The surface covered by the binder is a patch of β-strands and adjoining loops, where exposed backbone and hydrophobic side chains lie among several arginines. It belongs to dTDP-4-dehydrorhamnose 3,5-epimerase from Leptospira kmetyi, and the binder is a nanobody of 122 residues.

Target sequence: MVPGAVKAWKRHRRQTQNLTVPIGRVRFAIWDDREDSPTRGTVYMVELGRPDHYRRLRIPAGLWYGFCCLSPQPALIANCADLPHDPHDAELRPQDDARIPYSW

Starting nanobody: QVQLVETGGGLVQAGGSLRLSCAASGNSISLYTMGWYRQAPGKQRELVAAIFPNGVEIYADSVQGRFTISRDNAKNAVYLQMNSLTPEDTAVYFCNADDGWTVGLRGAPDYWGQGTQVTVSS

Folding the sequences together gives this model.
Amino acid sequence: MVPGAVKAWKRHRRQTQNLTVPIGRVRFAIWDDREDSPTRGTVYMVELGRPDHYRRLRIPAGLWYGFCCLSPQPALIANCADLPHDPHDAELRPQDDARIPYSW
Amino acid sequence: QVQLVETGGGLVQAGGSLRLSCAASGNSISLYTMGWYRQAPGKQRELVAAIFPNGVEIYADSVQGRFTISRDNAKNAVYLQMNSLTPEDTAVYFCNADDGWTVGLRGAPDYWGQGTQVTVSS
Repeated sequence: MVPGAVKAWKRHRRQTQNLTVPIGRVRFAIWDDREDSPTRGTVYMVELGRPDHYRRLRIPAGLWYGFCCLSPQPALIANCADLPHDPHDAELRPQDDARIPYSW
Repeated sequence: QVQLVETGGGLVQAGGSLRLSCAASGNSISLYTMGWYRQAPGKQRELVAAIFPNGVEIYADSVQGRFTISRDNAKNAVYLQMNSLTPEDTAVYFCNADDGWTVGLRGAPDYWGQGTQVTVSS
């Protein structure tokens, strides 16, 4: 993903995401709209990448997420999901969805 | 004010497992980012794993899928399941509670436990 690129918003009904950023730096934003969640309505952010944030991020099913490239060079995002790809498992919302309290 | 007490440390053979527990008191941890850090002799304290209030988890590269963090807000507790232990995992493990938006990425976390020793023999 090229510098400044944004990909948002996606939610999986069943699949858990396991993400690393081996090249570059990426900010993830996670929006929780789950009805019975103590964090409903919030957006949490986490930055992954080298050298200071090389970590594995696990996003449970049911959360909305998006990400943008922060580094001046292109970023590589590696994802290892816990279930096989199923296009009917994923839901999408526009990057600029007005219900999400986050601007890219 | 949150007070944190770690338990479950000890001596274990390489390849073995341990489960660390962190009991919190004084306030609910439901909106805190909870974390486990470790410090080996002569080394800096490093993040092992963290769990956000929304359930998102972060793991250090060094643990490579061997550890699992979990939280139980009803019991006001956080856990670290440690499998396939190696001598390099020997350290004091600390529980941490942070009411910020990100885990330990900037500045000091808000509250720390006293630590529990984990020793992995070869």

Residues are numbered sequentially along each chain, without an antibody numbering scheme. All structures here are computed, and every effect comes from a prediction of interface quality rather than a measurement.

At the start, the nanobody relies mostly on CDR2. Its E57 and Y59 form backbone hydrogen bonds with target R58 and R56, and E57 adds a salt bridge to R58. Binder F52, P53, N54 and the CDR3 residue W101 gather around target Y44, while V56 rests against target I30 and L57. Binder I58 and framework L47 lie against target R55, and framework D61 meets target Y54. This design is the first baseline, and each variant is compared with the baseline current at the time.

The first variant combines N54K and I58W in CDR2, and predicted binding is much weaker. In the baseline, N54 hydrogen-bonds through its backbone to target R34 and leans on Y44, while I58 contacts R55. The variant cannot be placed reliably on the target. Lysine near an arginine and a bulky indole in place of isoleucine are both plausible liabilities, but this pair cannot separate them.

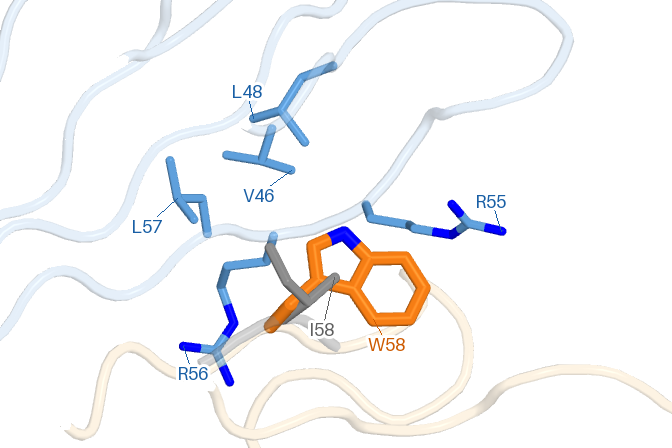
I58W laid onto the baseline pose near target V46, R55 and L57, with the old side chain gray, the new one orange and target residues blue. Here and below, any dashes link polar atoms that lie close in one sampled model; the description keeps to bonds found in a majority of the models.

Pairing L31K in CDR1 with N54D is predicted to be severely damaging. Binder L31 only grazes target P38 and T39, whereas N54 is engaged with R34 and Y44. Again no dependable binding mode emerges. Aspartate might seem a good match for R34, but the existing bond uses the binder's backbone, and target D32 is also nearby. Either new charge could be responsible.

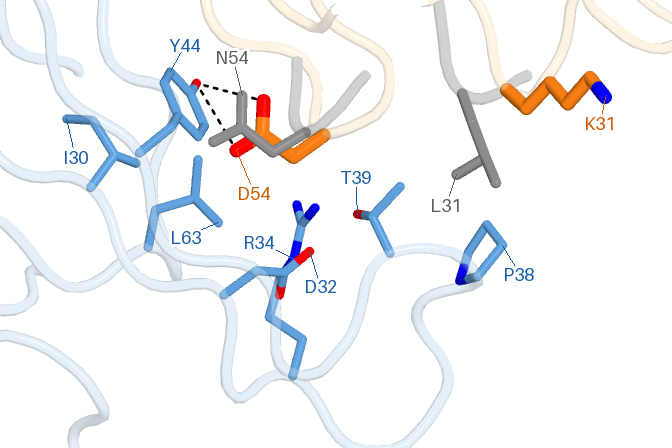
N54D and L31K, with target D32, R34, P38, T39 and Y44.

G104F, in CDR3, is predicted to be tolerated, with no appreciable gain. Neither glycine nor phenylalanine holds a persistent contact with the target, so the added hydrophobic ring apparently finds nothing to bury itself against. The baseline keeps its glycine.

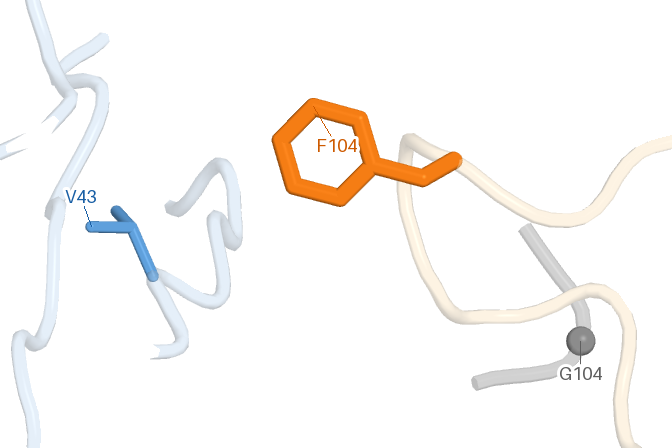
G104F near target V43, with the old binder laid onto the new pose.

With L31I, predicted affinity stays about the same. The faint contact of leucine with target P38 and T39 gives way to an equally faint one with Y44, and binder F52 loses its contact with V46. These isomeric side chains seem interchangeable at the rim of the interface, and L31 stays.

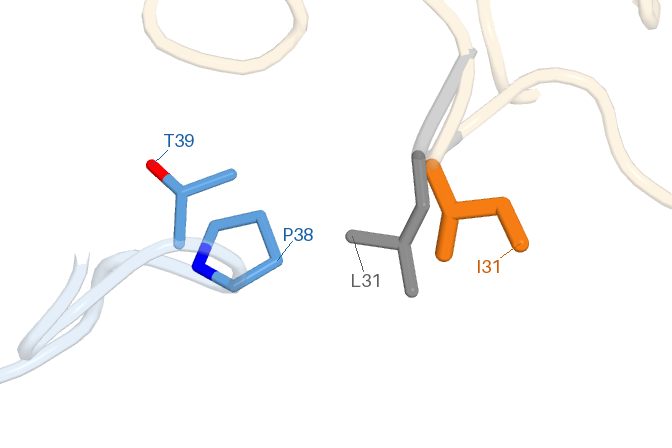
L31I beside target P38 and T39.

Predicted affinity falls sharply with I58R. Isoleucine lies against target R55, whose side chain offers a stretch of hydrocarbon before its charged tip. With arginine in its place, the complex has no well-defined arrangement. A long cation probably fits poorly on a strand that already carries target R55, R56 and R58.

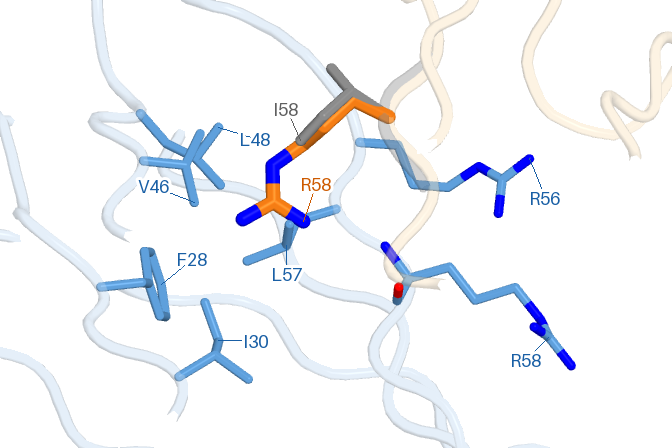
I58R laid onto the baseline pose, among target V46, R56, L57 and R58.

The CDR2 replacement Y59N leaves the modelled interface about as good as before. Tyrosine both rests against target R56 and shares a backbone hydrogen bond with it; asparagine gives up the packing and keeps the bond. This suggests that the main chain matters more here than the ring. With nothing gained, Y59 is retained.

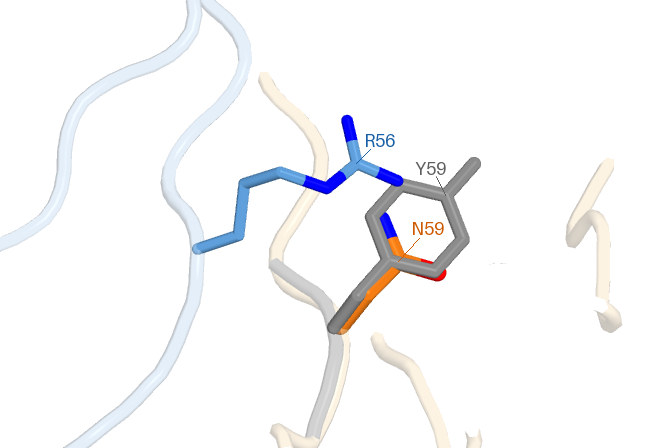
Y59N next to target R56.

When I58F is introduced, the modelled interface deteriorates greatly. The contact of isoleucine with target R55 has no identifiable successor, because the variant's placement is uncertain. Phenylalanine is hydrophobic too, so shape seems to matter: a broad, rigid ring may not fit beside the closely paired backbones.

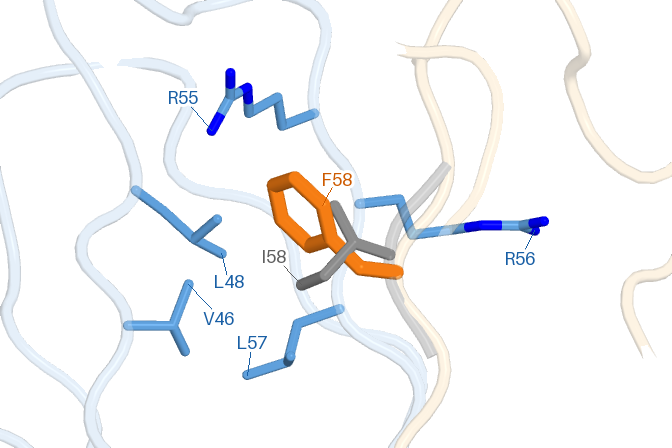
I58F with target V46, L48, R55 and L57.

I58D makes predicted binding far weaker. Aspartate still lies against target R55 and even forms a salt bridge with it, while binder F52 loses its contact with V46. The ion pair evidently does not make up for the isoleucine. A likely reason is that a carboxylate is costly to strip of water and offers little to the nearby hydrophobic target residues V46 and L57.

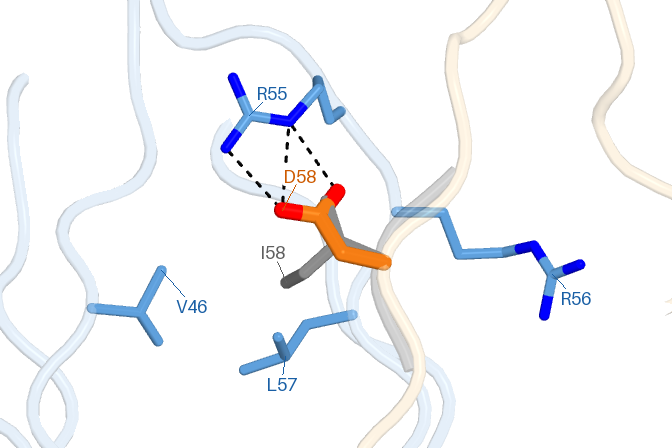
I58D with target V46, R55, R56 and L57.

On its own, I58W is predicted to be highly damaging. Where isoleucine sits against target R55, tryptophan leaves the nanobody without a credible docking position, as phenylalanine does. This replacement is therefore sufficient to account for the first variant's result, and the effect of N54K remains unknown.

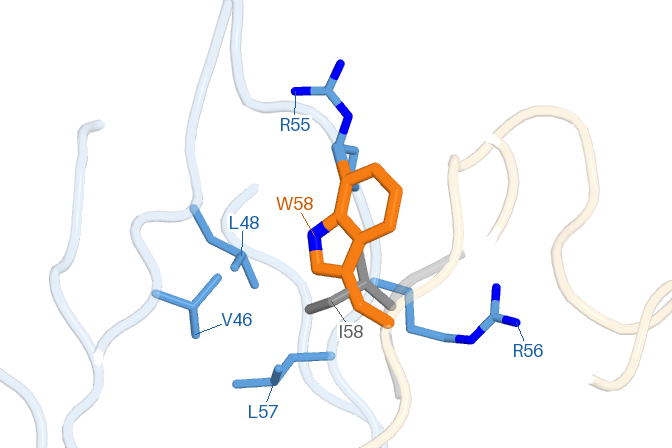
I58W alone, with target V46, L48, R55 and L57.

D99S, in CDR3, is predicted to be advantageous. Neither aspartate nor serine makes a lasting contact with the target, so the contacts do not explain the gain. Removing the charge may alter the conformations the loop prefers, though that is conjecture. S99 enters the baseline.

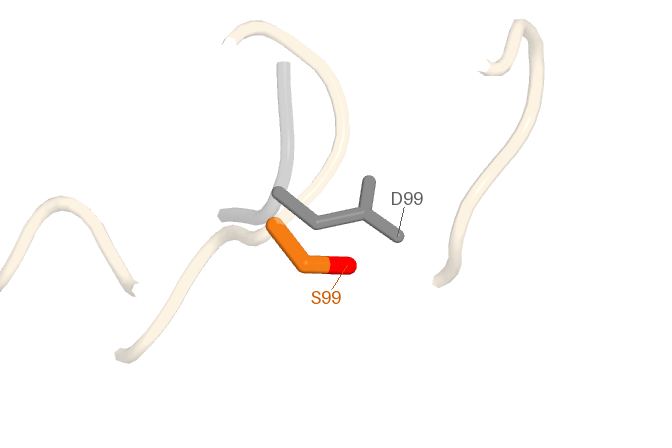
D99S, with no target residue close enough to be drawn.

With V103G, also in CDR3, predicted affinity rises. Valine has no regular partner on the target, whereas glycine brushes Y44 and M45. Such light contact is unlikely to be the whole explanation; losing a branched side chain may let the loop bend closer to this target strand. G103 is carried forward alongside S99.

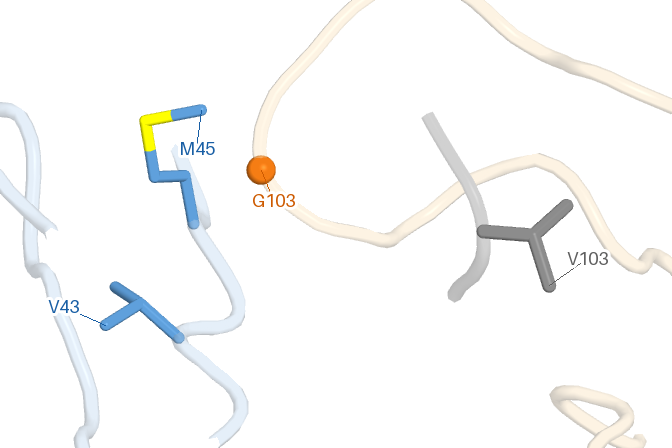
V103G near target V43 and M45, with the old binder laid onto the new pose.

The next variant combines N54S and I58V, and the modelled interface deteriorates markedly. In the current baseline, binder N54 rests on target L63 and I58 reaches both V46 and R55. Serine preserves the backbone bond to R34 but contacts Y44 instead of L63, and valine keeps R55 while losing V46. Each replacement shortens a side chain and gives up a hydrophobic neighbor, so the loss cannot be assigned to either one.

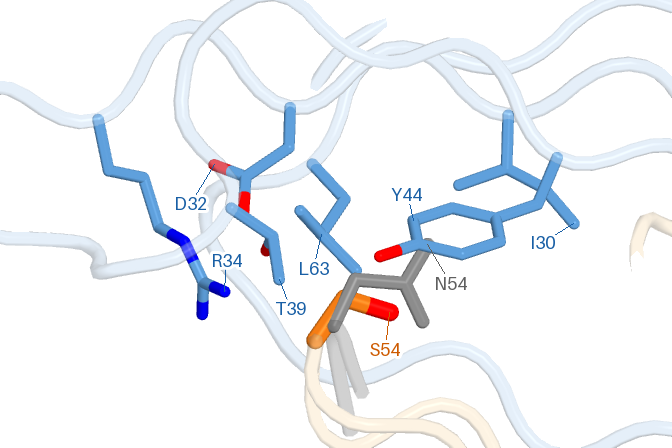
N54S among target I30, R34, Y44 and L63.

For S30R in CDR1 together with W101S in CDR3, predicted binding is stronger. Arginine lies against target P38, where serine had no stable contact. At position 101, a tryptophan that by now only skims Y44 and M45 becomes a serine that forms a backbone hydrogen bond with the main chain of M45. Elsewhere, binder R106 gains packing and a salt bridge with target E47, and binder I58 takes over the contact with target L57 from V56. Removing the indole plausibly lets CDR3 settle along the strand, although the shares of the two replacements are not resolved. Both join the baseline.

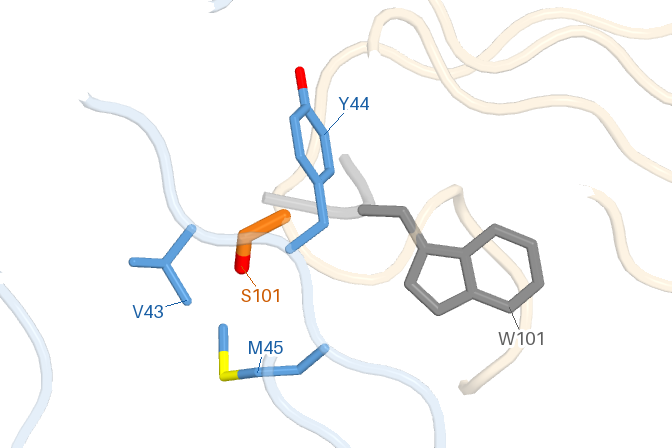
W101S beside target V43, Y44 and M45.

G55N, in CDR2, is predicted to be tolerated without benefit. Asparagine, like glycine, makes only glancing contact with target R58 and P60. It is also relatively comfortable in the backbone conformations that glycine adopts in turns, which may explain the easy exchange. G55 remains.

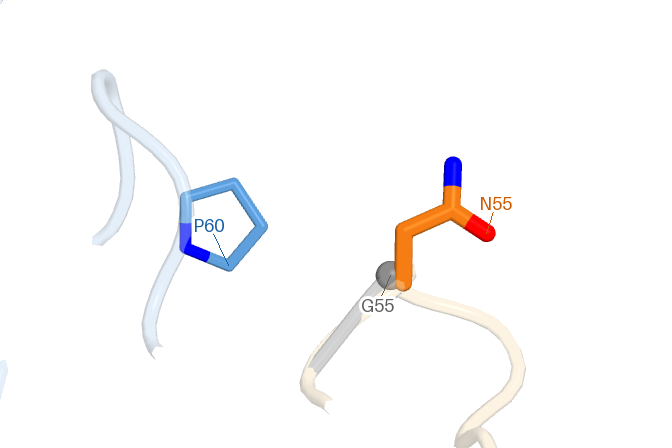
G55N near target P60.

Predicted affinity falls with G100I in CDR3. Glycine lightly touches target Y44, and isoleucine makes no consistent contact at all. The backbone bond from binder S101 to M45 disappears, as does the packing of R106 against E47, although V56 regains target L57. A β-branched residue probably restricts the loop and keeps its neighbor from pairing with the target strand.

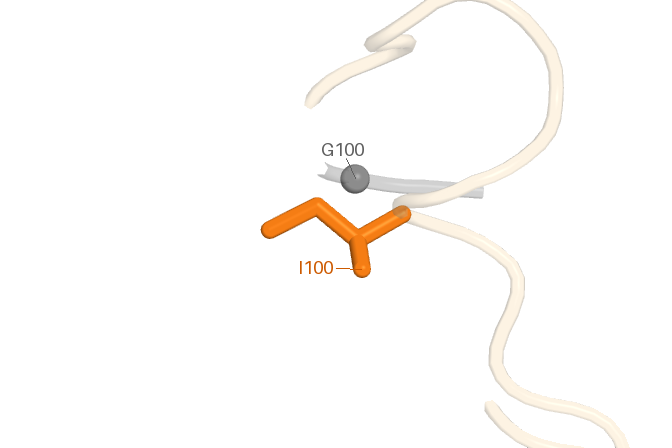
G100I, with no target residue within drawing range.

The replacement I58E is predicted to be damaging. Isoleucine in this baseline nestles against target V46, R55 and L57, and glutamate trades that packing for a salt bridge with R55. Binder V56 recovers L57, but N54 loses L63, S101 loses its bond to M45, and R106 no longer lies against E47. As with aspartate, charge pairing seems a poor substitute for a close hydrophobic fit, and the disturbance extends into CDR3.

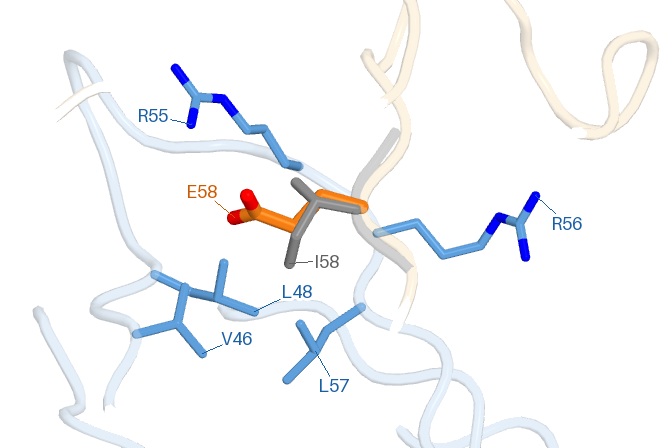
I58E with target V46, L48, R55 and L57.

With R30I, predicted binding is essentially unchanged. Isoleucine rests on target P38 just as arginine does, which suggests that this contact depends on hydrocarbon surface and has no need of a positive charge. The baseline keeps R30.

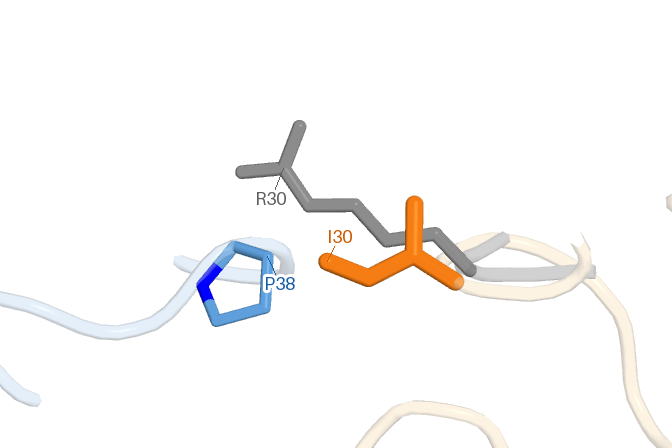
R30I against target P38.

The best design overall carries S30R, D99S, W101S and V103G, and its confidently modelled interface is far better than that of the starting nanobody.

Final nanobody: QVQLVETGGGLVQAGGSLRLSCAASGNSIRLYTMGWYRQAPGKQRELVAAIFPNGVEIYADSVQGRFTISRDNAKNAVYLQMNSLTPEDTAVYFCNADSGSTGGLRGAPDYWGQGTQVTVSS

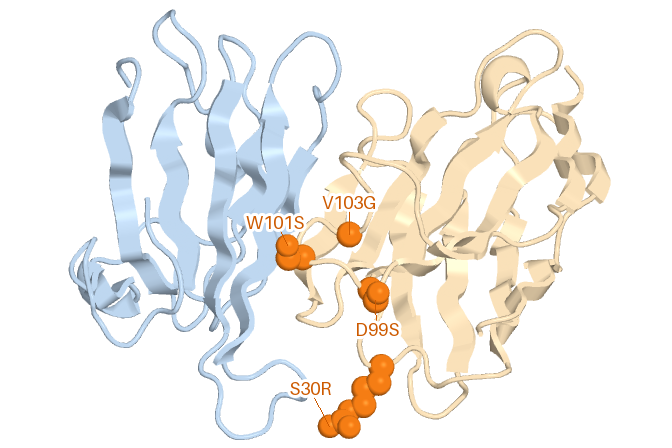
The final complex, with the target pale blue, the binder pale orange and side chains that differ from the start as orange spheres.

On this target, the predictions favor a binder that pairs with exposed backbone in two places: through CDR2 positions 57 and 59 at target R58 and R56, and through CDR3 position 101 at M45. Between them, position 58 is best served by isoleucine, which fits against target V46, R55 and L57. Aromatic and charged residues are to be avoided there, even acids that form a salt bridge with R55. Binder F52, P53 and V56 supply further hydrophobic cover over target Y44, V46 and I30, while E57 and R106 pair with target R58 and E47, although none of these side chains is tested by replacement. N54 is prudent to keep, with the caveat that it is only ever changed in combination.

In CDR3, the predictions favor small, uncharged residues, with serine at 99 and 101 and glycine at 100 and 103, and they disfavor a branched side chain at 100 or 103. Positions 30, 31, 55, 59 and 104 each accept the single replacement tried. What the modelled complexes chiefly reward is an intact hydrophobic fit in CDR2 and a CDR3 slim enough to lie along the target's strand.